The binder covers a largely hydrophobic stretch of β-strands, along with neighbouring loops and a short run of helix, on a CspA-family cold shock protein from Rhodobacterales. Every effect on binding described here comes from a calculation on modelled structures, with no experiment behind it.

The target sequence, possibly a single domain of the protein, is: MLGLVLWFNPEARVGMIWCDDQGPLAFLAPEVDLPHGREALDCGDQITFSVEMRDDVRYVRDVLSVTSAMGATDPREILAGYHSTREAESHLSIVA

The starting design, an 82-residue helical minibinder, is: MSKKKKKEYLKKLAKLEQAIENGEDWEEPMEEFIKEFFKENGGGFDEEIAKLIFDRGKTSPKSLIKLMKAIVEYLAEEEEEQ

Predicted structure:
């Protein structure tokens, strides 16, 4: 599954991931190894990952790849791109 | 995060959980908690990111609370371990 890092705390190595299936946010715990010896993620990074459900929380299980936000900007702009490519008809926030 | 701050966050999360269960007005207080959390625990405050988290999380509000509890526990453990 593809996700976008919305927030990451480098001290505790925990993060919140927006999931491209438009389901619940995923939690990245410090026990999860990052590929290529990475120790941290940044807001706006994109990851490919697997999840598992624990206690009604979507936990990141494996992180398979990380694409840095080079050339990518704000997570809000990246998320708008996800919605456009997957849901080409409407802008969700405009319906209100 | 200090033990005092951990207890404050967990207390706020428990109140939010109870409000959800009781059908009380929980959405505004939950968004405020998320904004406060990121302001205190994230590099730089970003209200738009907090809104994205809240907008996605409010579709499964109990799950969001459990996720926030997990984050609080990890933040507190790292500080005590060091």
């Amino acid at each position: 599954m593809l996700g976008l890092v919305l927030w990451f705390n480098p001290e505790a190595r925990v993060g919140m991931i927006w999931c491209d299936d438009q389901g619940p946010l995923a939690f990245l715990a410090p026990e999860v190894d990052l590929p290529h010896g990475r120790e941290a993620l940044d807001c706006g990074d994109q990851i490919t990952f697997s999840v598992e459900m624990r206690d009604d929380v979507r936990y990141v299980r494996d992180v398979l790849s990380v694409t840095s936000a080079m050339g990518a900007t704000d997570p809000r702009e990246i998320l708008a791109g996800y919605h456009s490519t997957r849901e080409a008809e409407s802008h969700l926030s405009i319906v209100a | 995060m200090s033990k005092k701050k951990k207890k404050e966050y967990l207390k706020k999360l428990a109140k939010l959980e109870q409000a959800i269960e009781n059908g009380e007005d929980w959405e505004e207080p939950m968004e405020e908690f998320i904004k406060e959390f990121f302001k205190e625990n994230g590099g730089g405050f970003d209200e738009e990111i907090a809104k994205l988290i809240f907008d996605r999380g409010k579709t499964s509000p109990k799950s969001l609370i459990k996720l926030m509890k997990a984050i609080v526990e990890y933040l507190a453990e790292e500080e005590e371990e060091q």

Each mutant changes the binder and is compared with the working design, the best one so far.

What does E78W do, where the binder's Glu78, in helix 4, rests against target Ala12? Predicted affinity increases, and the mutant becomes the working design. Trp78 lies against target Glu11 and Ala12 and hydrogen-bonds to the Glu11 backbone. The indole probably covers this loop better, and it removes a negative charge near the target's glutamate.

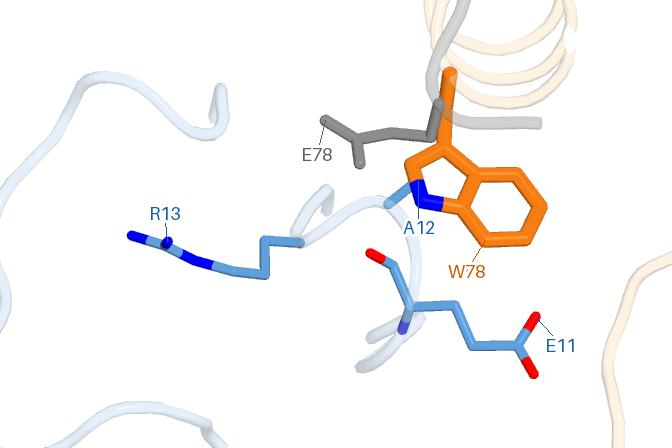
E78W is shown near target Glu11, Ala12 and Arg13, with the old side chain gray, the new one orange and target residues blue. Dashes in these pictures mark polar contacts in a single prediction; the description keeps to bonds found in a majority of the models.

What follows from S63F and L64K in helix 4, where Ser63 hydrogen-bonds to the backbone of target Asp56 and Leu64 grazes target Met16 and Leu25? Predicted affinity decreases sharply. The complex cannot be modelled reliably, so the new contacts are unknown. Phenylalanine cannot form serine's hydrogen bond, and lysine brings charge near a hydrophobic patch; either could be responsible.

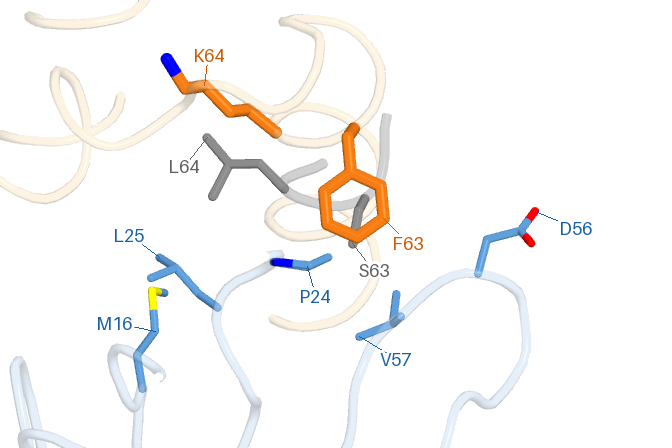
S63F and L64K are shown with target Met16, Pro24, Leu25, Asp56 and Val57.

How does L67F fare, given that Leu67 in helix 4 sits on target Met16, Leu25, Phe27 and Val57? The result is a decrease in predicted affinity. Phe67 keeps those partners and adds target Ala26, while binder Leu52 loses target Leu6. The contacts offer no clear explanation.

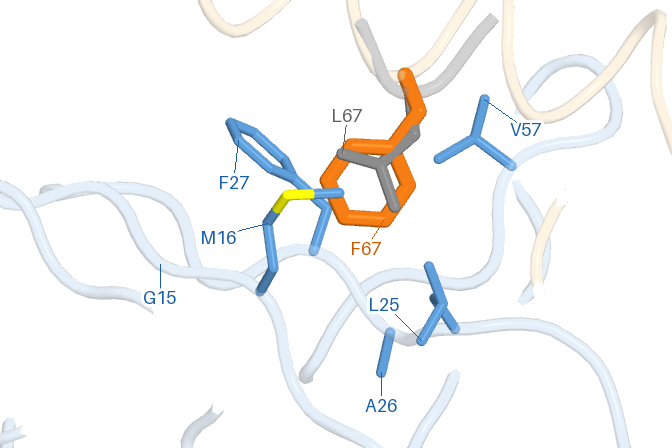
L67F is shown among target Met16, Leu25, Ala26, Phe27 and Val57.

What about L52F and I53Y in helix 3, where Leu52 meets target Leu6 and Leu79, and Ile53 meets target Leu6 and Met16? Predicted affinity decreases. Phe52 contacts target Leu79 and Ala80, Tyr53 contacts target Leu6, Trp18 and Leu25, and the binder shifts, losing Ser63's hydrogen bond. Together, the rings may be too bulky for the original seating.

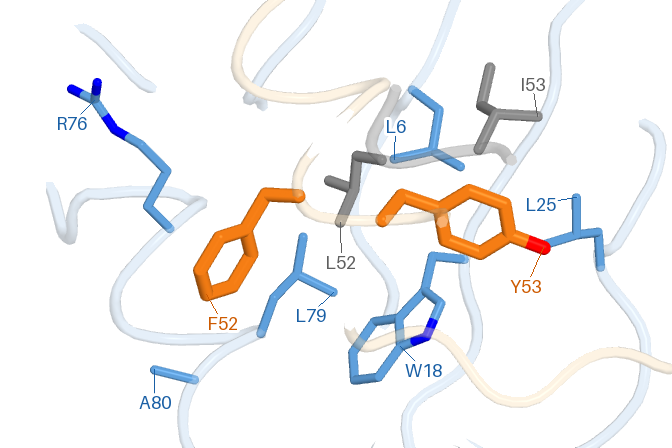
L52F and I53Y are shown near target Leu6, Trp18, Leu25 and Leu79, with the old binder superimposed on the new pose.

What happens with N41K and S63N, when the binder's loop residue Asn41 brushes target Trp7 and Asn9, and Ser63 bonds to the backbone of target Asp56? The pair decreases predicted affinity. Lys41 is just as peripheral and Asn63 keeps the hydrogen bond, so neither is an obvious cause.

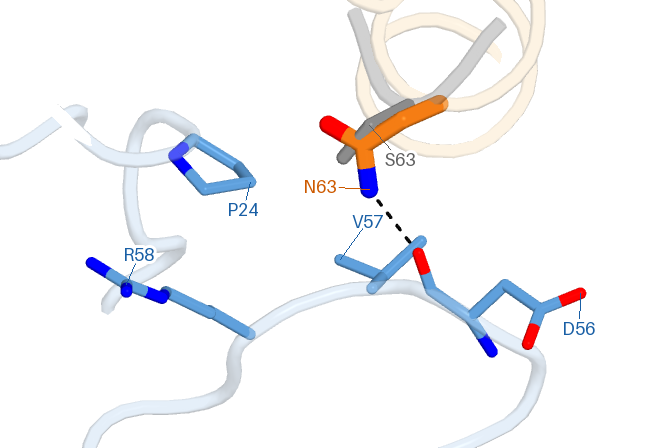
S63N is shown with target Pro24, Asp56, Val57 and Arg58.

What is the effect of L75A, given that Leu75 in helix 4 lightly touches target Asn9, Ala12 and Val14? Predicted affinity decreases. Ala75 only grazes Ala12, suggesting that leucine's reach helps cover this edge or support nearby binder side chains.

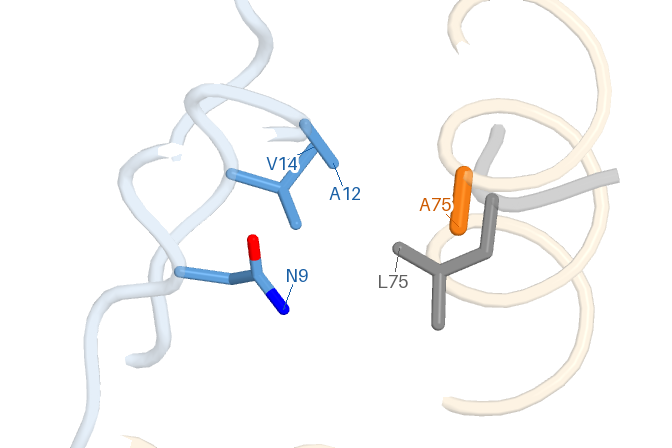
L75A is shown beside target Asn9, Ala12 and Val14.

How do M68L and A70D compare, with Met68 against target Met16 and Ala70 against target Phe27, both from helix 4? Predicted affinity is about the same, and the working design stays. Leu68 draws back from Met16, while Asp70 keeps Phe27 and hydrogen-bonds to target Tyr59. A loss and a gain may cancel, or both may be minor.

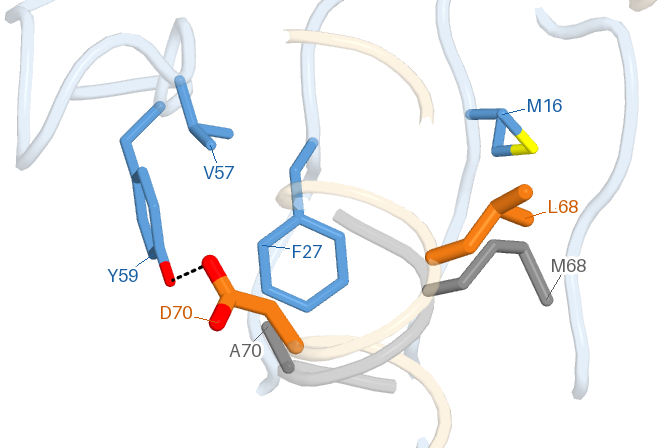
M68L and A70D are shown with target Met16, Phe27, Val57 and Tyr59.

What comes of L64V and L75V, where Leu64 skims target Met16 and Leu25, and Leu75 skims target Asn9, Ala12 and Val14? Again, predicted affinity decreases. Val64 no longer reaches Met16, nor Val75 Asn9. This fits the earlier cost of shortening Leu75, though Val64 may contribute.

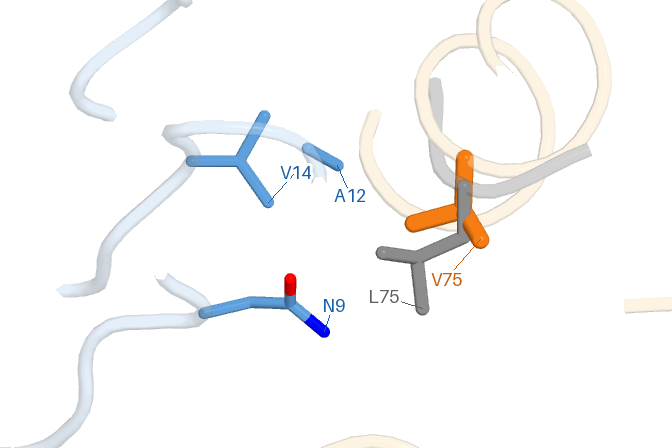
L75V is shown beside target Asn9, Ala12 and Val14.

What do F38L and Y74E bring? Phe38 in helix 2 lies on target Trp7 and Met16, while Tyr74 in helix 4 contacts target Val14, Phe27 and Pro30 and hydrogen-bonds to target Glu31. Predicted affinity increases, and both mutations join the working design. Leu38 keeps Trp7, and Glu74 keeps Val14 and Pro30 but loses the hydrogen bond. Elsewhere, binder Phe37 reaches Trp7, and binder Arg56 bonds to the backbone of target Cys19 and Gly23. Smaller side chains may let the binder settle better, but neither mutation can be credited alone.

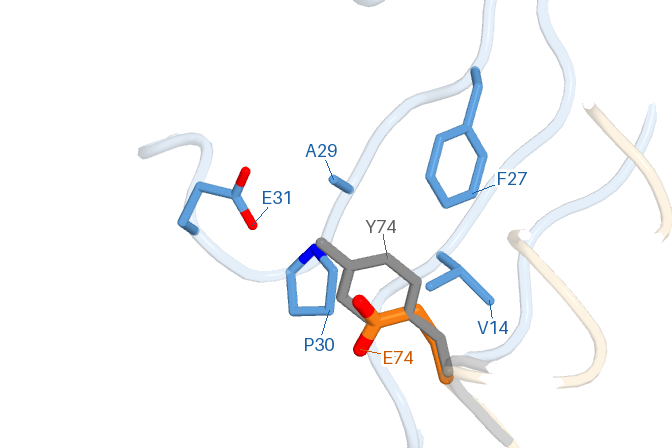
Y74E is shown with target Val14, Phe27, Pro30 and Glu31.

What results from I49F with L67F, where Ile49 in helix 3 touches target Cys43 and Arg76, and Leu67 touches target Met16, Leu25 and Phe27? Predicted affinity hardly moves, and neither mutation is kept. Phe49 spans target Leu6, Cys43, Gly44 and Pro75, and Phe67 adds target Ala26. The loss of binder Ser63's hydrogen bond may offset the extra coverage.

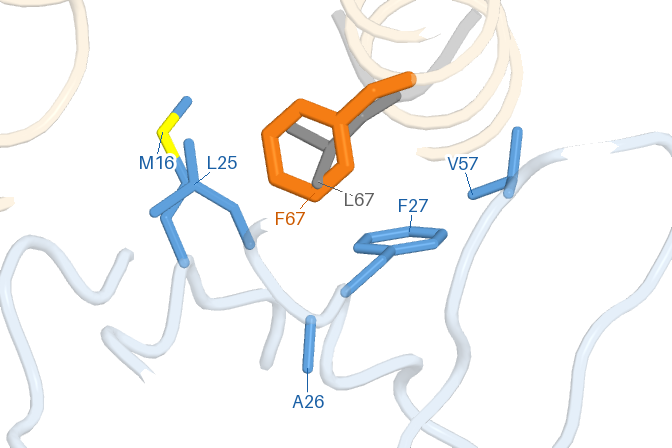
L67F is shown with target Met16, Leu25, Ala26, Phe27 and Val57.

What does R56N do, given that Arg56 in helix 3 lies along target Trp18, Gln22 and Leu25 and bonds to the backbone of target Cys19 and Gly23? Predicted affinity is essentially unchanged, so the arginine stays. Asn56 touches and hydrogen-bonds to Trp18, which apparently makes up for the lost reach.

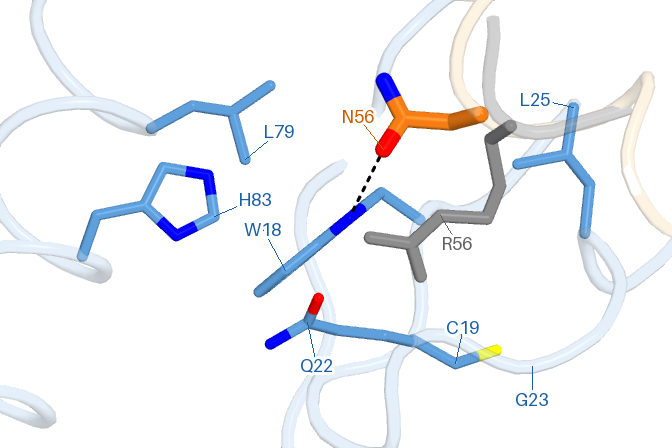
R56N is shown with target Trp18, Cys19, Gln22, Gly23 and Leu25.

And I49F with R56D, replacing the isoleucine beside target Cys43 and Arg76 and the arginine along target Trp18, Gln22 and Leu25? This mutant shows a decrease in predicted affinity. The binder shifts, Phe49 meets target Leu4, Leu6, Cys43 and Leu79, and Asp56 makes no lasting contact. Aspartate is the likelier culprit, since unlike arginine or asparagine it fails to engage Trp18, but it is not tested alone.

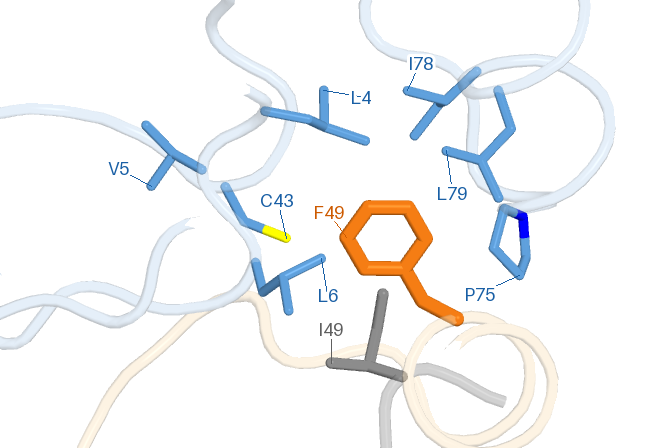
I49F is shown with target Leu4, Leu6, Cys43 and Leu79.

How does N41V fare, replacing the loop asparagine that grazes target Trp7 and Asn9? There is no real change in predicted affinity, and it is not adopted. Val41 hydrogen-bonds to Asn9 through backbone, an interaction that probably depends little on the side chain at 41.

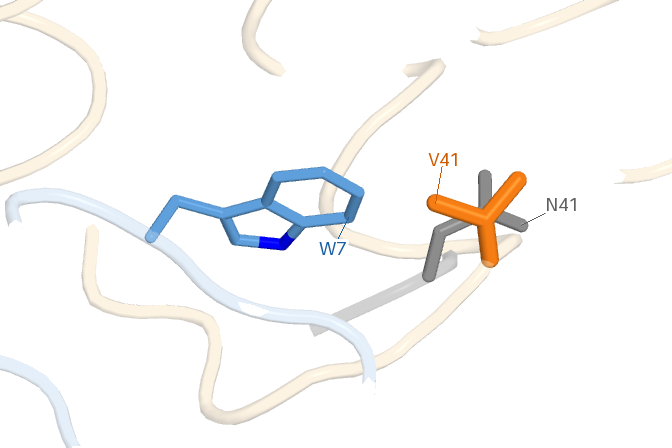
N41V is shown next to target Trp7.

What happens with I49F and S60F, where Ile49 touches target Cys43 and Arg76, and the loop residue Ser60 touches target Pro24? Predicted affinity increases, making this the working design. Phe49 covers target Leu6, Cys43, Gly44 and Pro75, Phe60 lies over target Gly23 and Pro24, and binder Gly42 gains a backbone hydrogen bond to target Trp7. Both rings plausibly bury more surface, although their separate contributions are unknown.

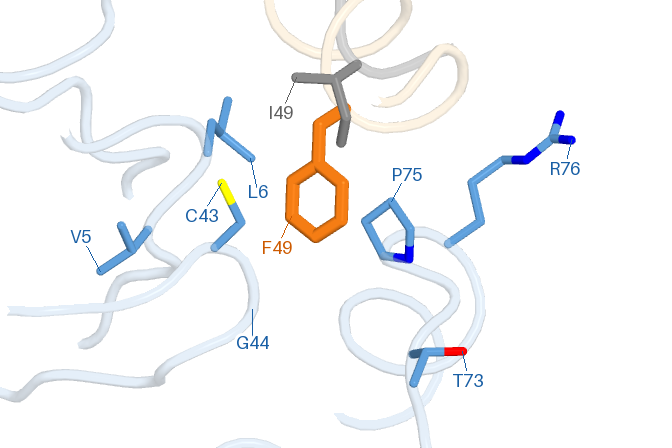
I49F is shown with target Leu6, Cys43, Gly44, Pro75 and Arg76.

What about L67F with I71M, where Leu67 rests on target Met16, Leu25 and Phe27, and Ile71, also in helix 4, on target Trp7, Met16 and Phe27? Predicted affinity holds steady, and the working design is retained. Phe67 adds target Ala26 and Met71 adds target Val14, but binder Ile53 loses Leu25 and binder Ala70 loses Phe27. Contact seems to be redistributed with no net benefit.

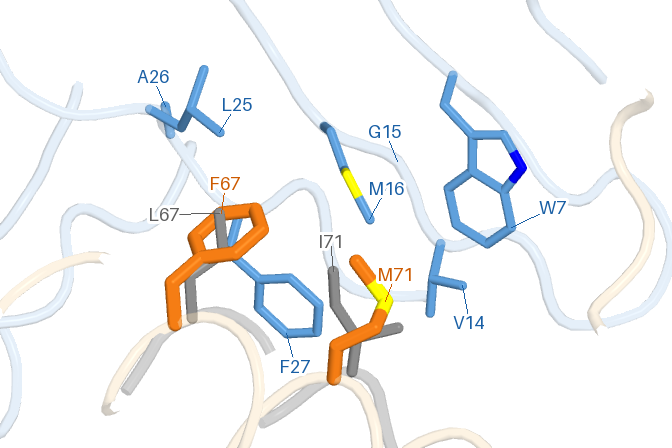
L67F and I71M are shown with target Trp7, Val14, Met16, Leu25, Ala26 and Phe27.

What do T59R and L67F do, when Thr59 in helix 3 has no persistent target contact and Leu67 sits on target Met16, Leu25 and Phe27? Predicted affinity stays about level, and neither is kept. Arg59 also finds no steady partner. Phe67 adds target Ala26 and Val57, perhaps offset by binder Ile53 again losing Leu25.

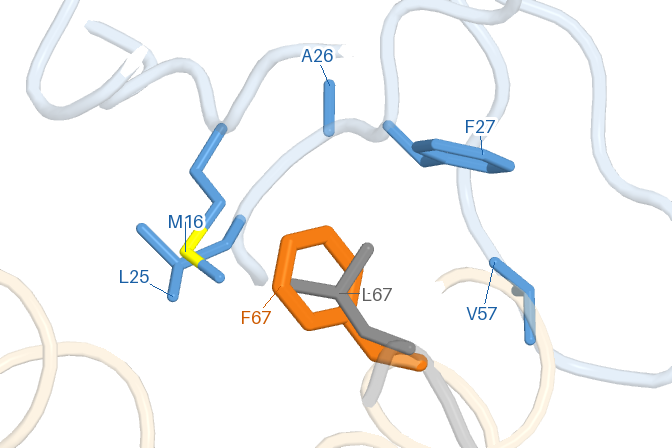
L67F is shown against target Met16, Leu25, Ala26, Phe27 and Val57.

The best design overall carries F38L, I49F, S60F, Y74E and E78W, and its predicted affinity is far above that of the starting design, with a confidently modelled interface.

Its sequence is: MSKKKKKEYLKKLAKLEQAIENGEDWEEPMEEFIKEFLKENGGGFDEEFAKLIFDRGKTFPKSLIKLMKAIVEELAEWEEEQ

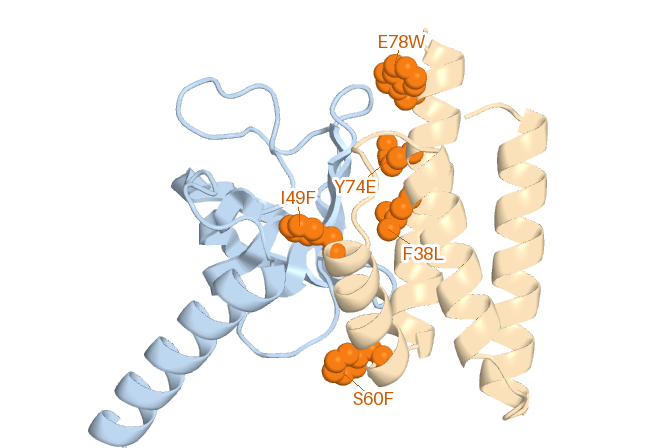
The final complex is shown with the target pale blue, the binder pale orange and the side chains that differ from the start as orange spheres.

The predictions favor a hydrophobic centre over target Leu6, Trp7, Met16, Leu25 and Phe27, supplied by binder Phe37, Leu38, Leu52, Ile53, Leu67 and Ile71. Enlarging the aliphatic residues there brings no predicted gain: phenylalanine at 67 is at best neutral, and rings at 52 and 53 together are unfavorable. Aromatics do better around the rim, with binder Trp78 on target Glu11 and Ala12, and, as a pair, binder Phe49 by target Cys43 and Pro75 and binder Phe60 over target Pro24.

Among the binder's polar positions, 56 suits arginine or asparagine against target Trp18, Glu74 is favored in combination with Leu38, and Lys66 forms a salt bridge with target Asp56. The predictions favor keeping binder Ser63, Leu64 and Leu75. They argue against shortening Leu75, against S63F together with L64K, and, less certainly, against aspartate at binder position 56.